Scientist: One glutamate in a loop of the target is surrounded by binder side chains in the starting model. The target is a cupin from Alphaproteobacteria, possibly a single domain of it, and the binder is a nanobody.

The target sequence is MKFKITRAKENKFESGLRGFFSYKNLGIEEATSGDFGANVIKAIEGKHANGEWHYHKLKFQMVFILKGSVEFEYKGEGTFTLNEGDVVYQPPEIHHREIKHSDDLELIEITSPAEFETISLSKNN

The starting nanobody is QVQLVESGGALVQPGGSLRLSCAASGFIFSETGMRWYRQAPGKEREWVAGMKSDGSSKSYEDSVKGRFTISRDDARNTVYLQMNSLKPEDTAVYYCNVRGDPSYWGQGTQVTVSS

Computed backbone of the complex, before any changes:
């Protein structure tokens, strides 16, 4: 692991795989050789995430809402709207889904590891 | 449907070279950053290299810096990993990866470096 500053003026959002979100890589994956990841995630106007139930194979996940709102449902916990300034800790392999989000949603996601498997539960109800 | 297909893995001697390819489809490749990861037996996947969509930023894990080069060809929807001066510790399954929700991984290609 090495010391790193990621400068905002040299960093840009890139489109995500399915076009629902864009991602700003904060340089933590590189600095930690993939042990940790950090991204700013921004909604793309007029696009909505697939609301499928899923879980992640990871050790740590935290989401901090920077702007707008998102509604998540967590198996065994309930349904929650997260607003600007709210933080959720998602335990390893917690089953969850997104119900909806605002057009202006921005959040920071911090994970360990930086990349991880996501398992869709649409086939495993 | 998204697909990532890695190829080019082989058995090579120490000091040798390989070029890995990852053919992509099912998304707008020219707007998407690409990464290479690897997984050695009994270890977790580790990040190897990353490249932004416009080619403006390439980054490498310290142990491969100066030996590996990531590149992309938007006309062919393909990302490459040129691996030079290969060492036994480079032995792993190499995966390409694209960030999404969820992220997508290819099936991997085996690289083996041994005498």
């Amino acid at each position: 692991m090495k010391f790193k500053i990621t400068r905002a003026k040299e960093n840009k959002f890139e489109s995500g795989l399915r076009g629902f979100f864009s991602y700003k890589n904060l340089g933590i994956e590189e600095a930690t050789s993939g042990d940790f990841g950090a991204n700013v995630i921004k909604a793309i106007e007029g696009k909505h995430a697939n609301g499928e139930w899923h879980y992640h194979k990871l050790k740590f996940q935290m989401v901090f809402i920077l702007k707008g709102s998102v509604e998540f449902e967590y198996k065994g916990e309930g349904t929650f709207t997260l607003n600007e300034g709210d933080v959720v800790y998602q335990p390893p392999e917690i089953h969850h889904r997104e119900i909806k989000h605002s057009d202006d949603l921005e959040l920071i996601e911090i994970t360990s590891p930086a990349e991880f498997e996501t398992i869709s539960l649409s086939k495993n109800n | 449907q998204v697909q990532l297909v890695e190829s080019g893995g082989a058995l090579v001697q120490p000091g040798g070279s390989l070029r890995l390819s990852c053919a992509a489809s099912g998304f707008i490749f020219s707007e998407t950053g690409m990464r290479w990861y690897r997984q050695a037996p009994g270890k977790e996947r580790e990040w190897v290299a990353g490249m932004k969509s416009d080619g403006s930023s390439k980054s490498y894990e310290d142990s491969v810096k100066g030996r590996f080069t990531i590149s992309r060809d938007d006309a062919r929807n393909t990302v490459y990993l040129q691996m030079n001066s290969l060492k036994p510790e480079d032995t792993a399954v190499y995966y390409c990866n694209v960030r999404g929700d969820p992220s997508y991984w290819g099936q991997g290609t085996q690289v083996t470096v041994s005498s």

Which glutamate is it?

Colleague: E115, counting sequentially along each chain, with no antibody numbering scheme. The binder's R35 and R99 form salt bridges with it, S103 hydrogen-bonds to it, and Y37, N97 and W105 lie against it. The site also includes the target's acidic E14, E29 and E30, along with L17 and Y23. All the structures and binding effects here are computed, and none is measured.

Scientist: Each variant mutates the current lead, initially the starting nanobody. What happens with G33Y in CDR1 plus R99M and D101F in CDR3?

Colleague: That variant ranks lower. Originally, G33's backbone bonds to the target's E14, R99 pairs with its E115, and D101 rests on its F21. The variant has no reliable pose. Losing a positive charge beside E115 could hurt, but the three mutations can't be separated.

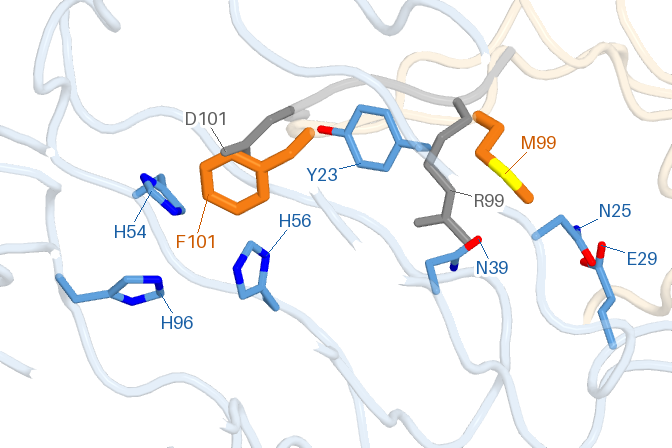
R99M and D101F near target residues including Y23, N25 and N39, with old side chains gray, new ones orange and target residues blue. Dashes in these pictures mark polar contacts in a single prediction; the discussion ignores those that don't recur across predictions.

Scientist: What about G100L alone, in CDR3?

Colleague: It is predicted to be very damaging. The glycine's backbone hydrogen-bonds to the target's Y23, and with leucine the model cannot place the binder confidently. Leucine is bulkier and allows fewer backbone shapes, which may not suit the loop in this sequence.

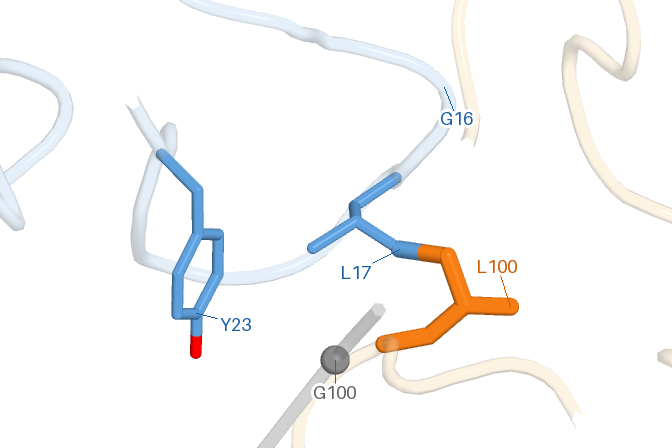
G100L with the target's G16, L17 and Y23.

Scientist: And P102D, in the same loop?

Colleague: The variant is less likely to bind, by the model. Proline lies against the target's T118, and aspartate trades that rigid ring for a flexible, charged residue. The resulting pose is too uncertain to show what the aspartate does.

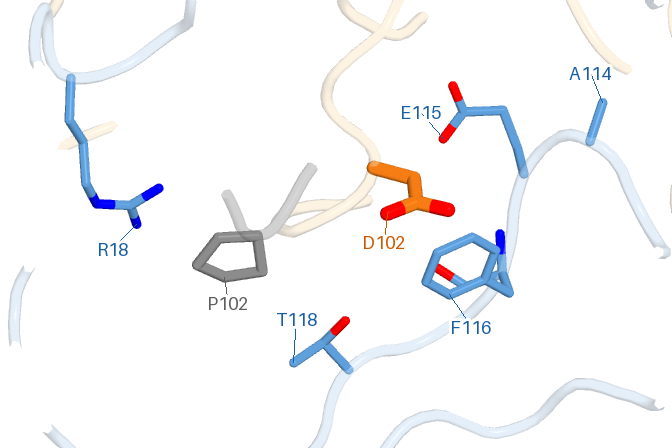
P102D laid onto the earlier design's pose, near the target's R18, E115 and T118.

Scientist: How do R35H in CDR1, S53G in CDR2 and G100H fare together?

Colleague: They rank far lower, with no dependable pose. In the current lead, R35 bridges the target's E29 and E115, S53 bonds to its E14, and G100 to its Y23. Histidine is mostly uncharged at neutral pH and probably a poor substitute between glutamates, though any of the three could be responsible.

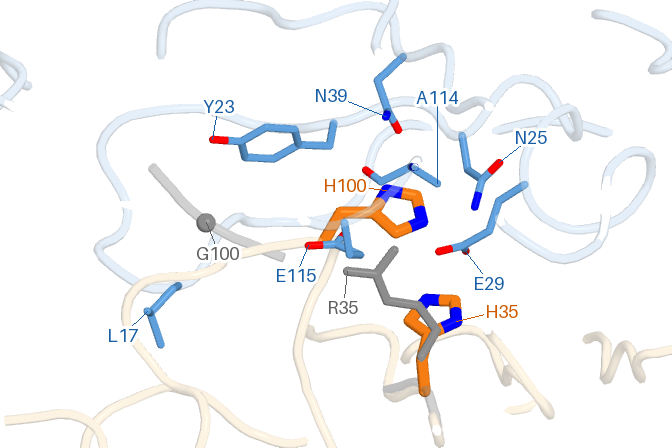
G100H and R35H laid onto the earlier design's pose, near the target's Y23, E29 and E115.

Scientist: Suppose K52D in CDR2 comes with G100L and P102D?

Colleague: The combination is predicted to be very damaging. K52 bonds to the target's N11 and lies against its E14, where aspartate might be repelled. But no pose is trustworthy, and both CDR3 mutations already rank lower singly, so K52D's share is unknown.

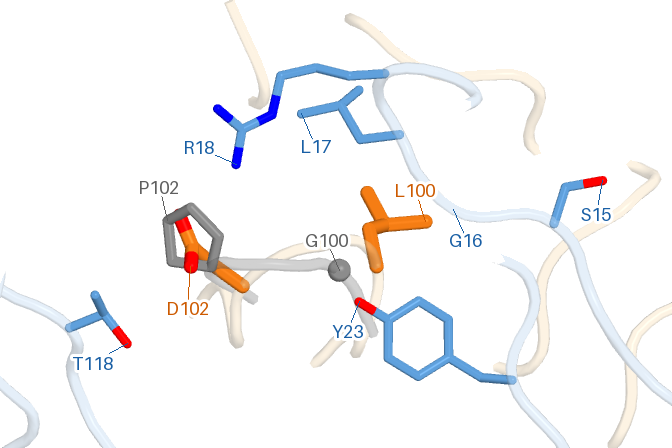
G100L and P102D with the target's L17, R18, Y23 and T118.

Scientist: What about I28T and R35K, both in CDR1, with G100L?

Colleague: This variant ranks higher and becomes the current lead. Position 28 makes no steady contact either way. K35 keeps the salt bridges to the target's E29 and E115 and also packs against E29. L100 trades glycine's bond to the target's Y23 for a backbone bond and nonpolar contact with its L17. The binder's D101 now leans on Y23, while its F27 and E31 lose their contacts. Since G100L alone ranks far lower, its effect evidently depends on the accompanying mutations.

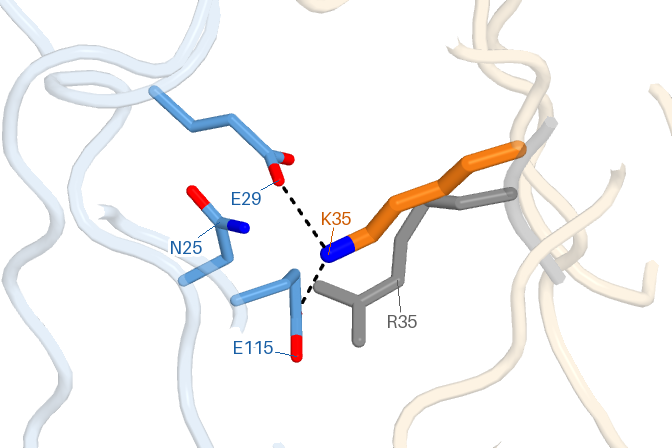
R35K with the target's N25, E29 and E115.

Scientist: From there, what does D101F do?

Colleague: It is predicted to be tolerated, with no real change, so the current lead stays. Aspartate hydrogen-bonds to the target's Y23 and rests against it, whereas phenylalanine packs against both Y23 and I41. The added nonpolar contact may roughly offset the lost bond.

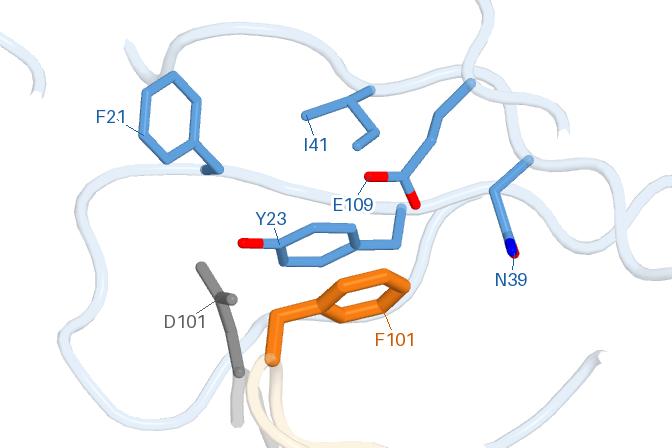
D101F with the target's F21, Y23 and I41.

Scientist: And G33S?

Colleague: That variant is more likely to bind, by the model, and is carried forward. Glycine only grazes the target's E14, but serine hydrogen-bonds to it through both backbone and side chain. A small hydroxyl seems well suited to that carboxylate. The binder's framework residue R45 also gains a salt bridge to the target's E117.

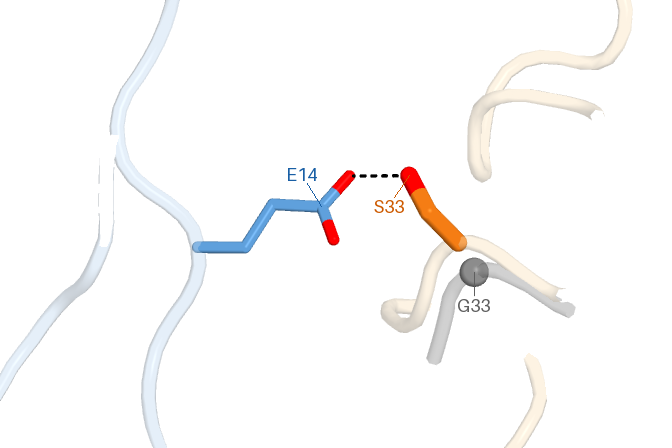
G33S with the target's E14.

Scientist: How does S103G in CDR3 compare?

Colleague: It ranks lower. Serine hydrogen-bonds to the target's E115, and glycine keeps no steady contact. The missing hydroxyl is the likely cost.

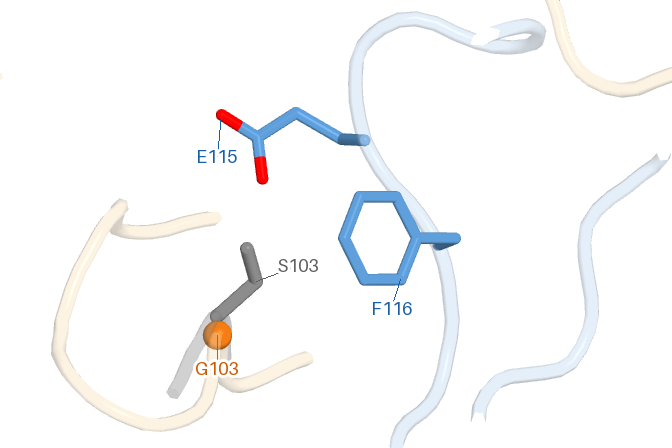
S103G with the target's E115 and F116.

Scientist: What if position 35 reverts, with K35R?

Colleague: The reversion is predicted to be very damaging. Both side chains pack against the target's E29 and form salt bridges with E29 and E115, so the contacts don't explain it. Arginine's broader tip may fit less well. The result does suggest that lysine contributes to the earlier three-mutation gain.

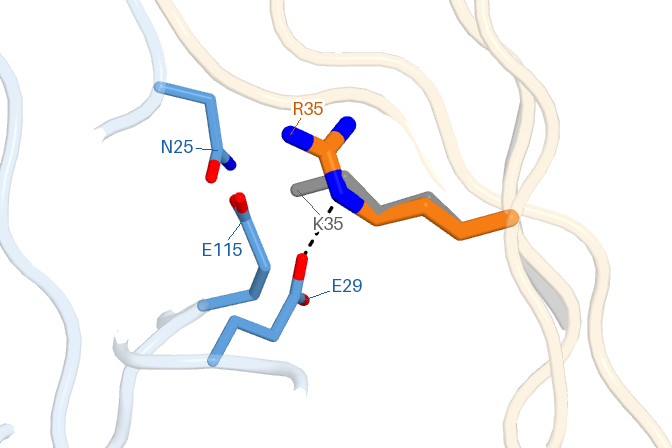
K35R with the target's N25, E29 and E115.

Scientist: What about S103T?

Colleague: It ranks far lower. Threonine keeps the hydrogen bond to the target's E115 and adds packing there. However, the binder's N97 and R99 stop packing against E115, and its S33 loses the backbone bond to the target's E14. The extra methyl group may displace its neighbors, so a hydroxyl alone seems insufficient.

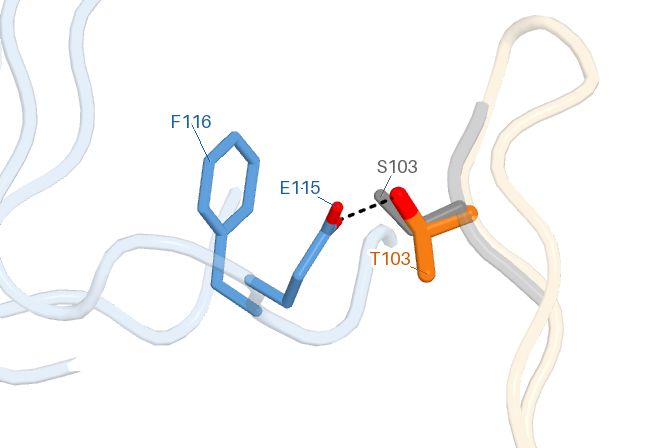
S103T with the target's E115 and F116.

Scientist: And three CDR1 mutations together, T28I, T32S and K35R?

Colleague: The variant is much less likely to bind, by the model. Position 28 still has no steady contact, position 32 still just brushes the target's E14, and arginine keeps lysine's partners. The binder's S53 gains a backbone bond to E14, while its R45 loses the target's E117. K35R alone gives a large drop, so it could account for this one.

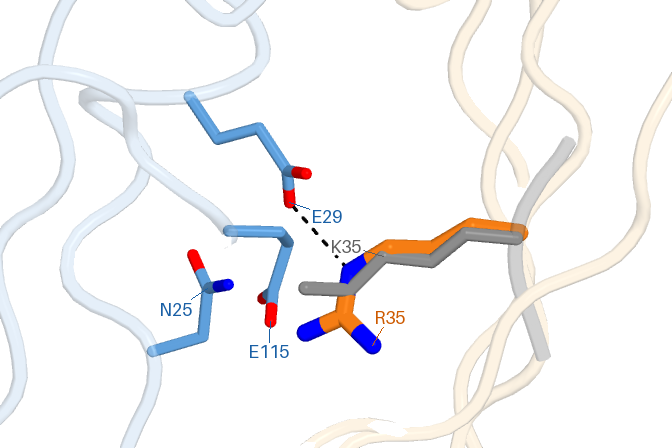
K35R, one of this variant's mutations, with the target's N25, E29 and E115.

Scientist: What does P102D do in the current lead?

Colleague: Here it is predicted to be advantageous, and it is kept. Aspartate hardly reaches the target's T118, where proline packs. The new contacts belong to the neighboring D101, which settles against the target's G16 and bonds to the backbone of its L17 and R18. The binder's L100 loses contact with G16, and its R45 with E117. Removing proline may let the loop rearrange. The same mutation ranks lower in the starting nanobody, so the surrounding sequence matters.

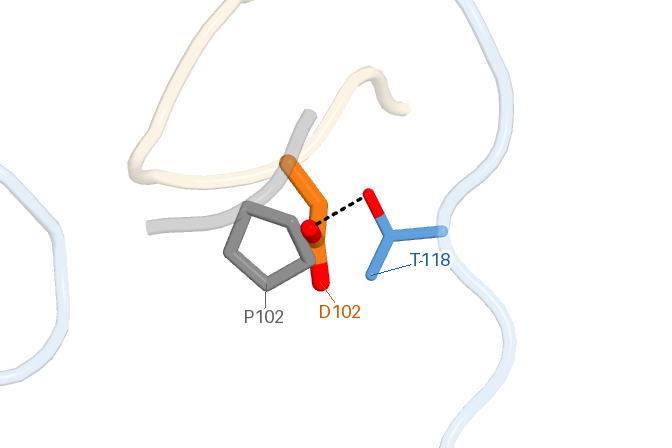
P102D with the target's T118.

Scientist: How about S59Q in CDR2, with N97G and L100P in CDR3?

Colleague: They rank far lower. Beforehand, S59 rests on the target's E30, N97 skims its E115, and L100 packs against its L17. Afterward there is no credible pose. Glycine loosens a backbone and proline restricts it, so CDR3 may change shape, but no single mutation can be blamed.

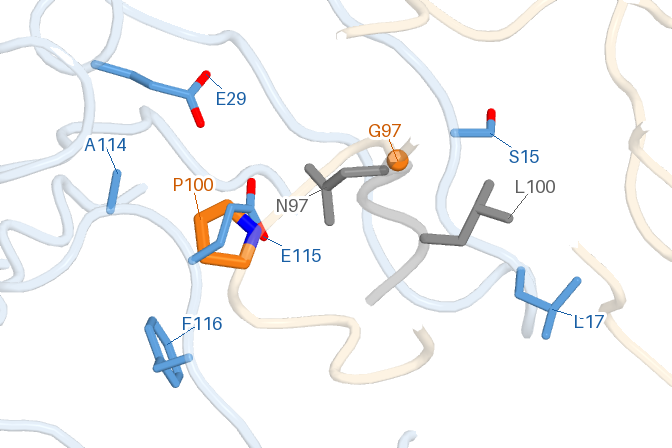
L100P and N97G laid onto the earlier design's pose, near the target's L17 and E115.

Scientist: And K35R, now that D102 is present?

Colleague: It is predicted to be damaging, though less severely than before. Arginine again matches lysine's contacts with the target's E29 and E115, leaving the difference unexplained. The preference for lysine holds with either version of the loop.

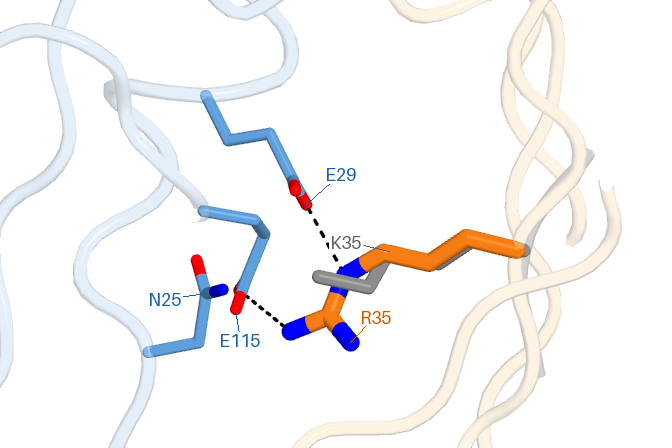
K35R beside the target's N25, E29 and E115.

Scientist: What happens with S103W?

Colleague: Binding becomes much less likely, by the model. In the current lead, serine nestles against the target's E115 and bonds to both it and the F116 backbone. With tryptophan, no pose is convincing. As with threonine, the space may be too tight.

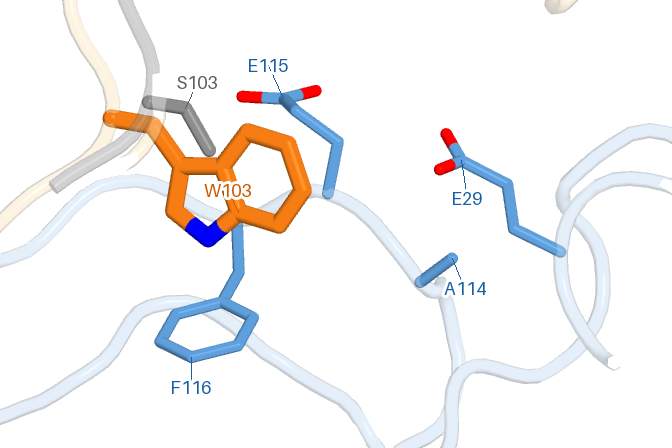
S103W with the target's A114, E115 and F116.

Scientist: What about S33R, with R99M and Y104W in CDR3?

Colleague: That set ranks far lower. R33 replaces serine's hydrogen bonds to the target's E14 with a salt bridge and touches its N25. R99 pairs with the target's E109 and E115, whereas methionine only grazes Y23 and E115. Position 104 loses its faint contact with the target's L17, and the binder's D101 stops packing against Y23. Removing the charge at 99 is a plausible cause, though it is never tested alone.

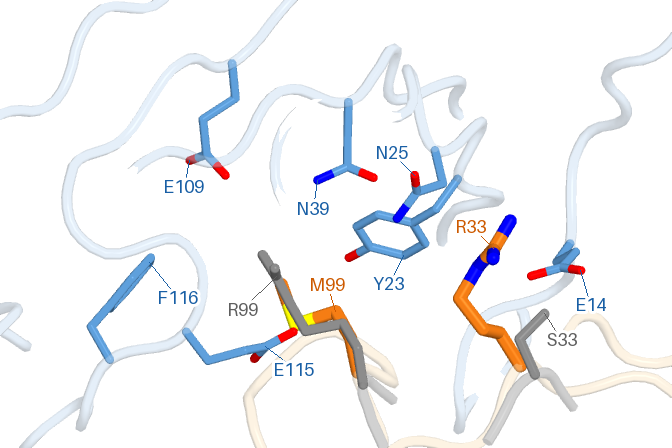
R99M and S33R with the target's E14, N25, E109 and E115.

Scientist: And S53I, S59R and S103G together?

Colleague: They are predicted to be very damaging. I53 packs against the target's E14, which serine scarcely reaches. R59 adds a salt bridge to the target's E30 but approaches its positively charged K4. G103 gives up the bonds to the target's E115 and F116. S103G ranks lower alone in an earlier lead, so it probably contributes, and repulsion from K4 may add to the loss.

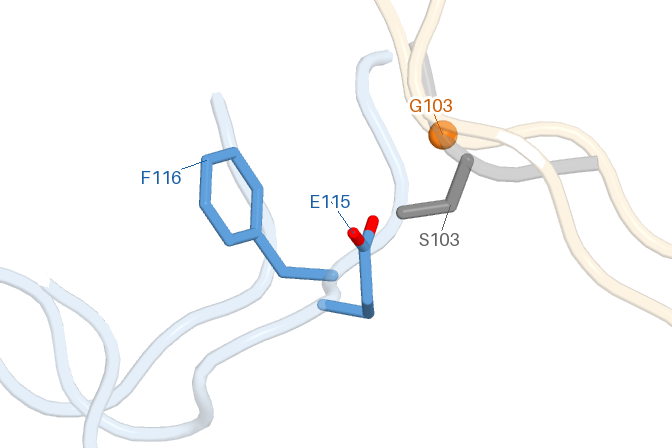
S103G with the target's E115 and F116.

Scientist: What does S53Y do by itself?

Colleague: It is predicted to be tolerated, ranking about the same, and is not kept. Tyrosine packs against the target's E14 where serine makes only a glancing contact, while the binder's D101 stops packing against the target's Y23. There seems to be room for a ring here, with no net benefit.

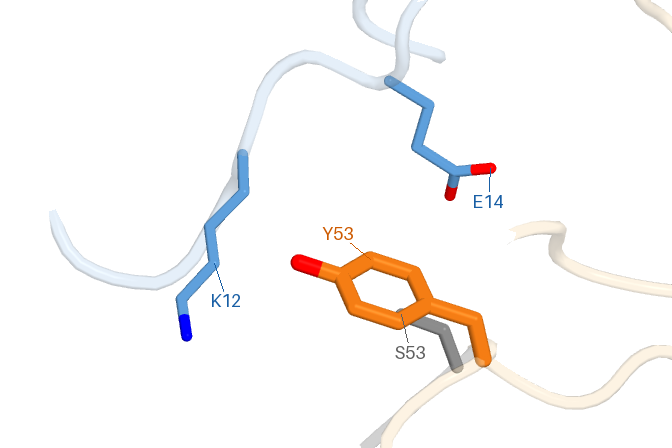
S53Y with the target's K12 and E14.

Scientist: Which design ranks highest overall?

Colleague: The one carrying I28T, G33S, R35K, G100L and P102D. It ranks far higher than the start, although its predicted interface is only moderately confident.

Its sequence is QVQLVESGGALVQPGGSLRLSCAASGFTFSETSMKWYRQAPGKEREWVAGMKSDGSSKSYEDSVKGRFTISRDDARNTVYLQMNSLKPEDTAVYYCNVRLDDSYWGQGTQVTVSS

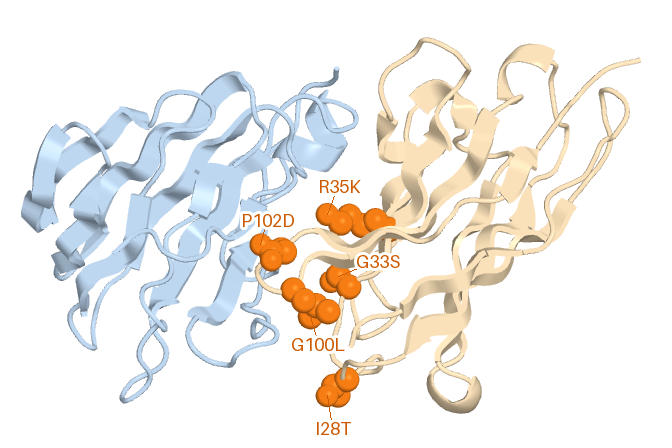
The final complex, with the target pale blue, the binder pale orange and the side chains that differ from the start as orange spheres.

Scientist: So what does this target want from a binder?

Colleague: The predictions favor positive charges and small hydroxyls facing its glutamates. That means lysine at binder position 35 for the target's E29 and E115, serine at 103 for its E115 and F116 backbone, and serine at 33 for its E14. Arginine at 99, pairing with the target's E109 and E115, looks worth keeping, though that evidence comes from combined mutations.

In CDR3, they favor leucine at 100 against the target's L17, and aspartates at 101 and 102, with D101 engaging the target's R18 and Y23. L100 and D102 appear only in higher-ranking designs that also carry T28 and K35, and each ranks lower alone in the starting sequence. The binder's framework contributes too, though untested: Y37, W47 and W105 cover the target's E29, E30 and E115, while E44 and D62 pair with its K59 and K2.

The predictions argue against arginine at 35, against glycine, threonine or tryptophan at 103, and against assuming that an extra contact means better binding.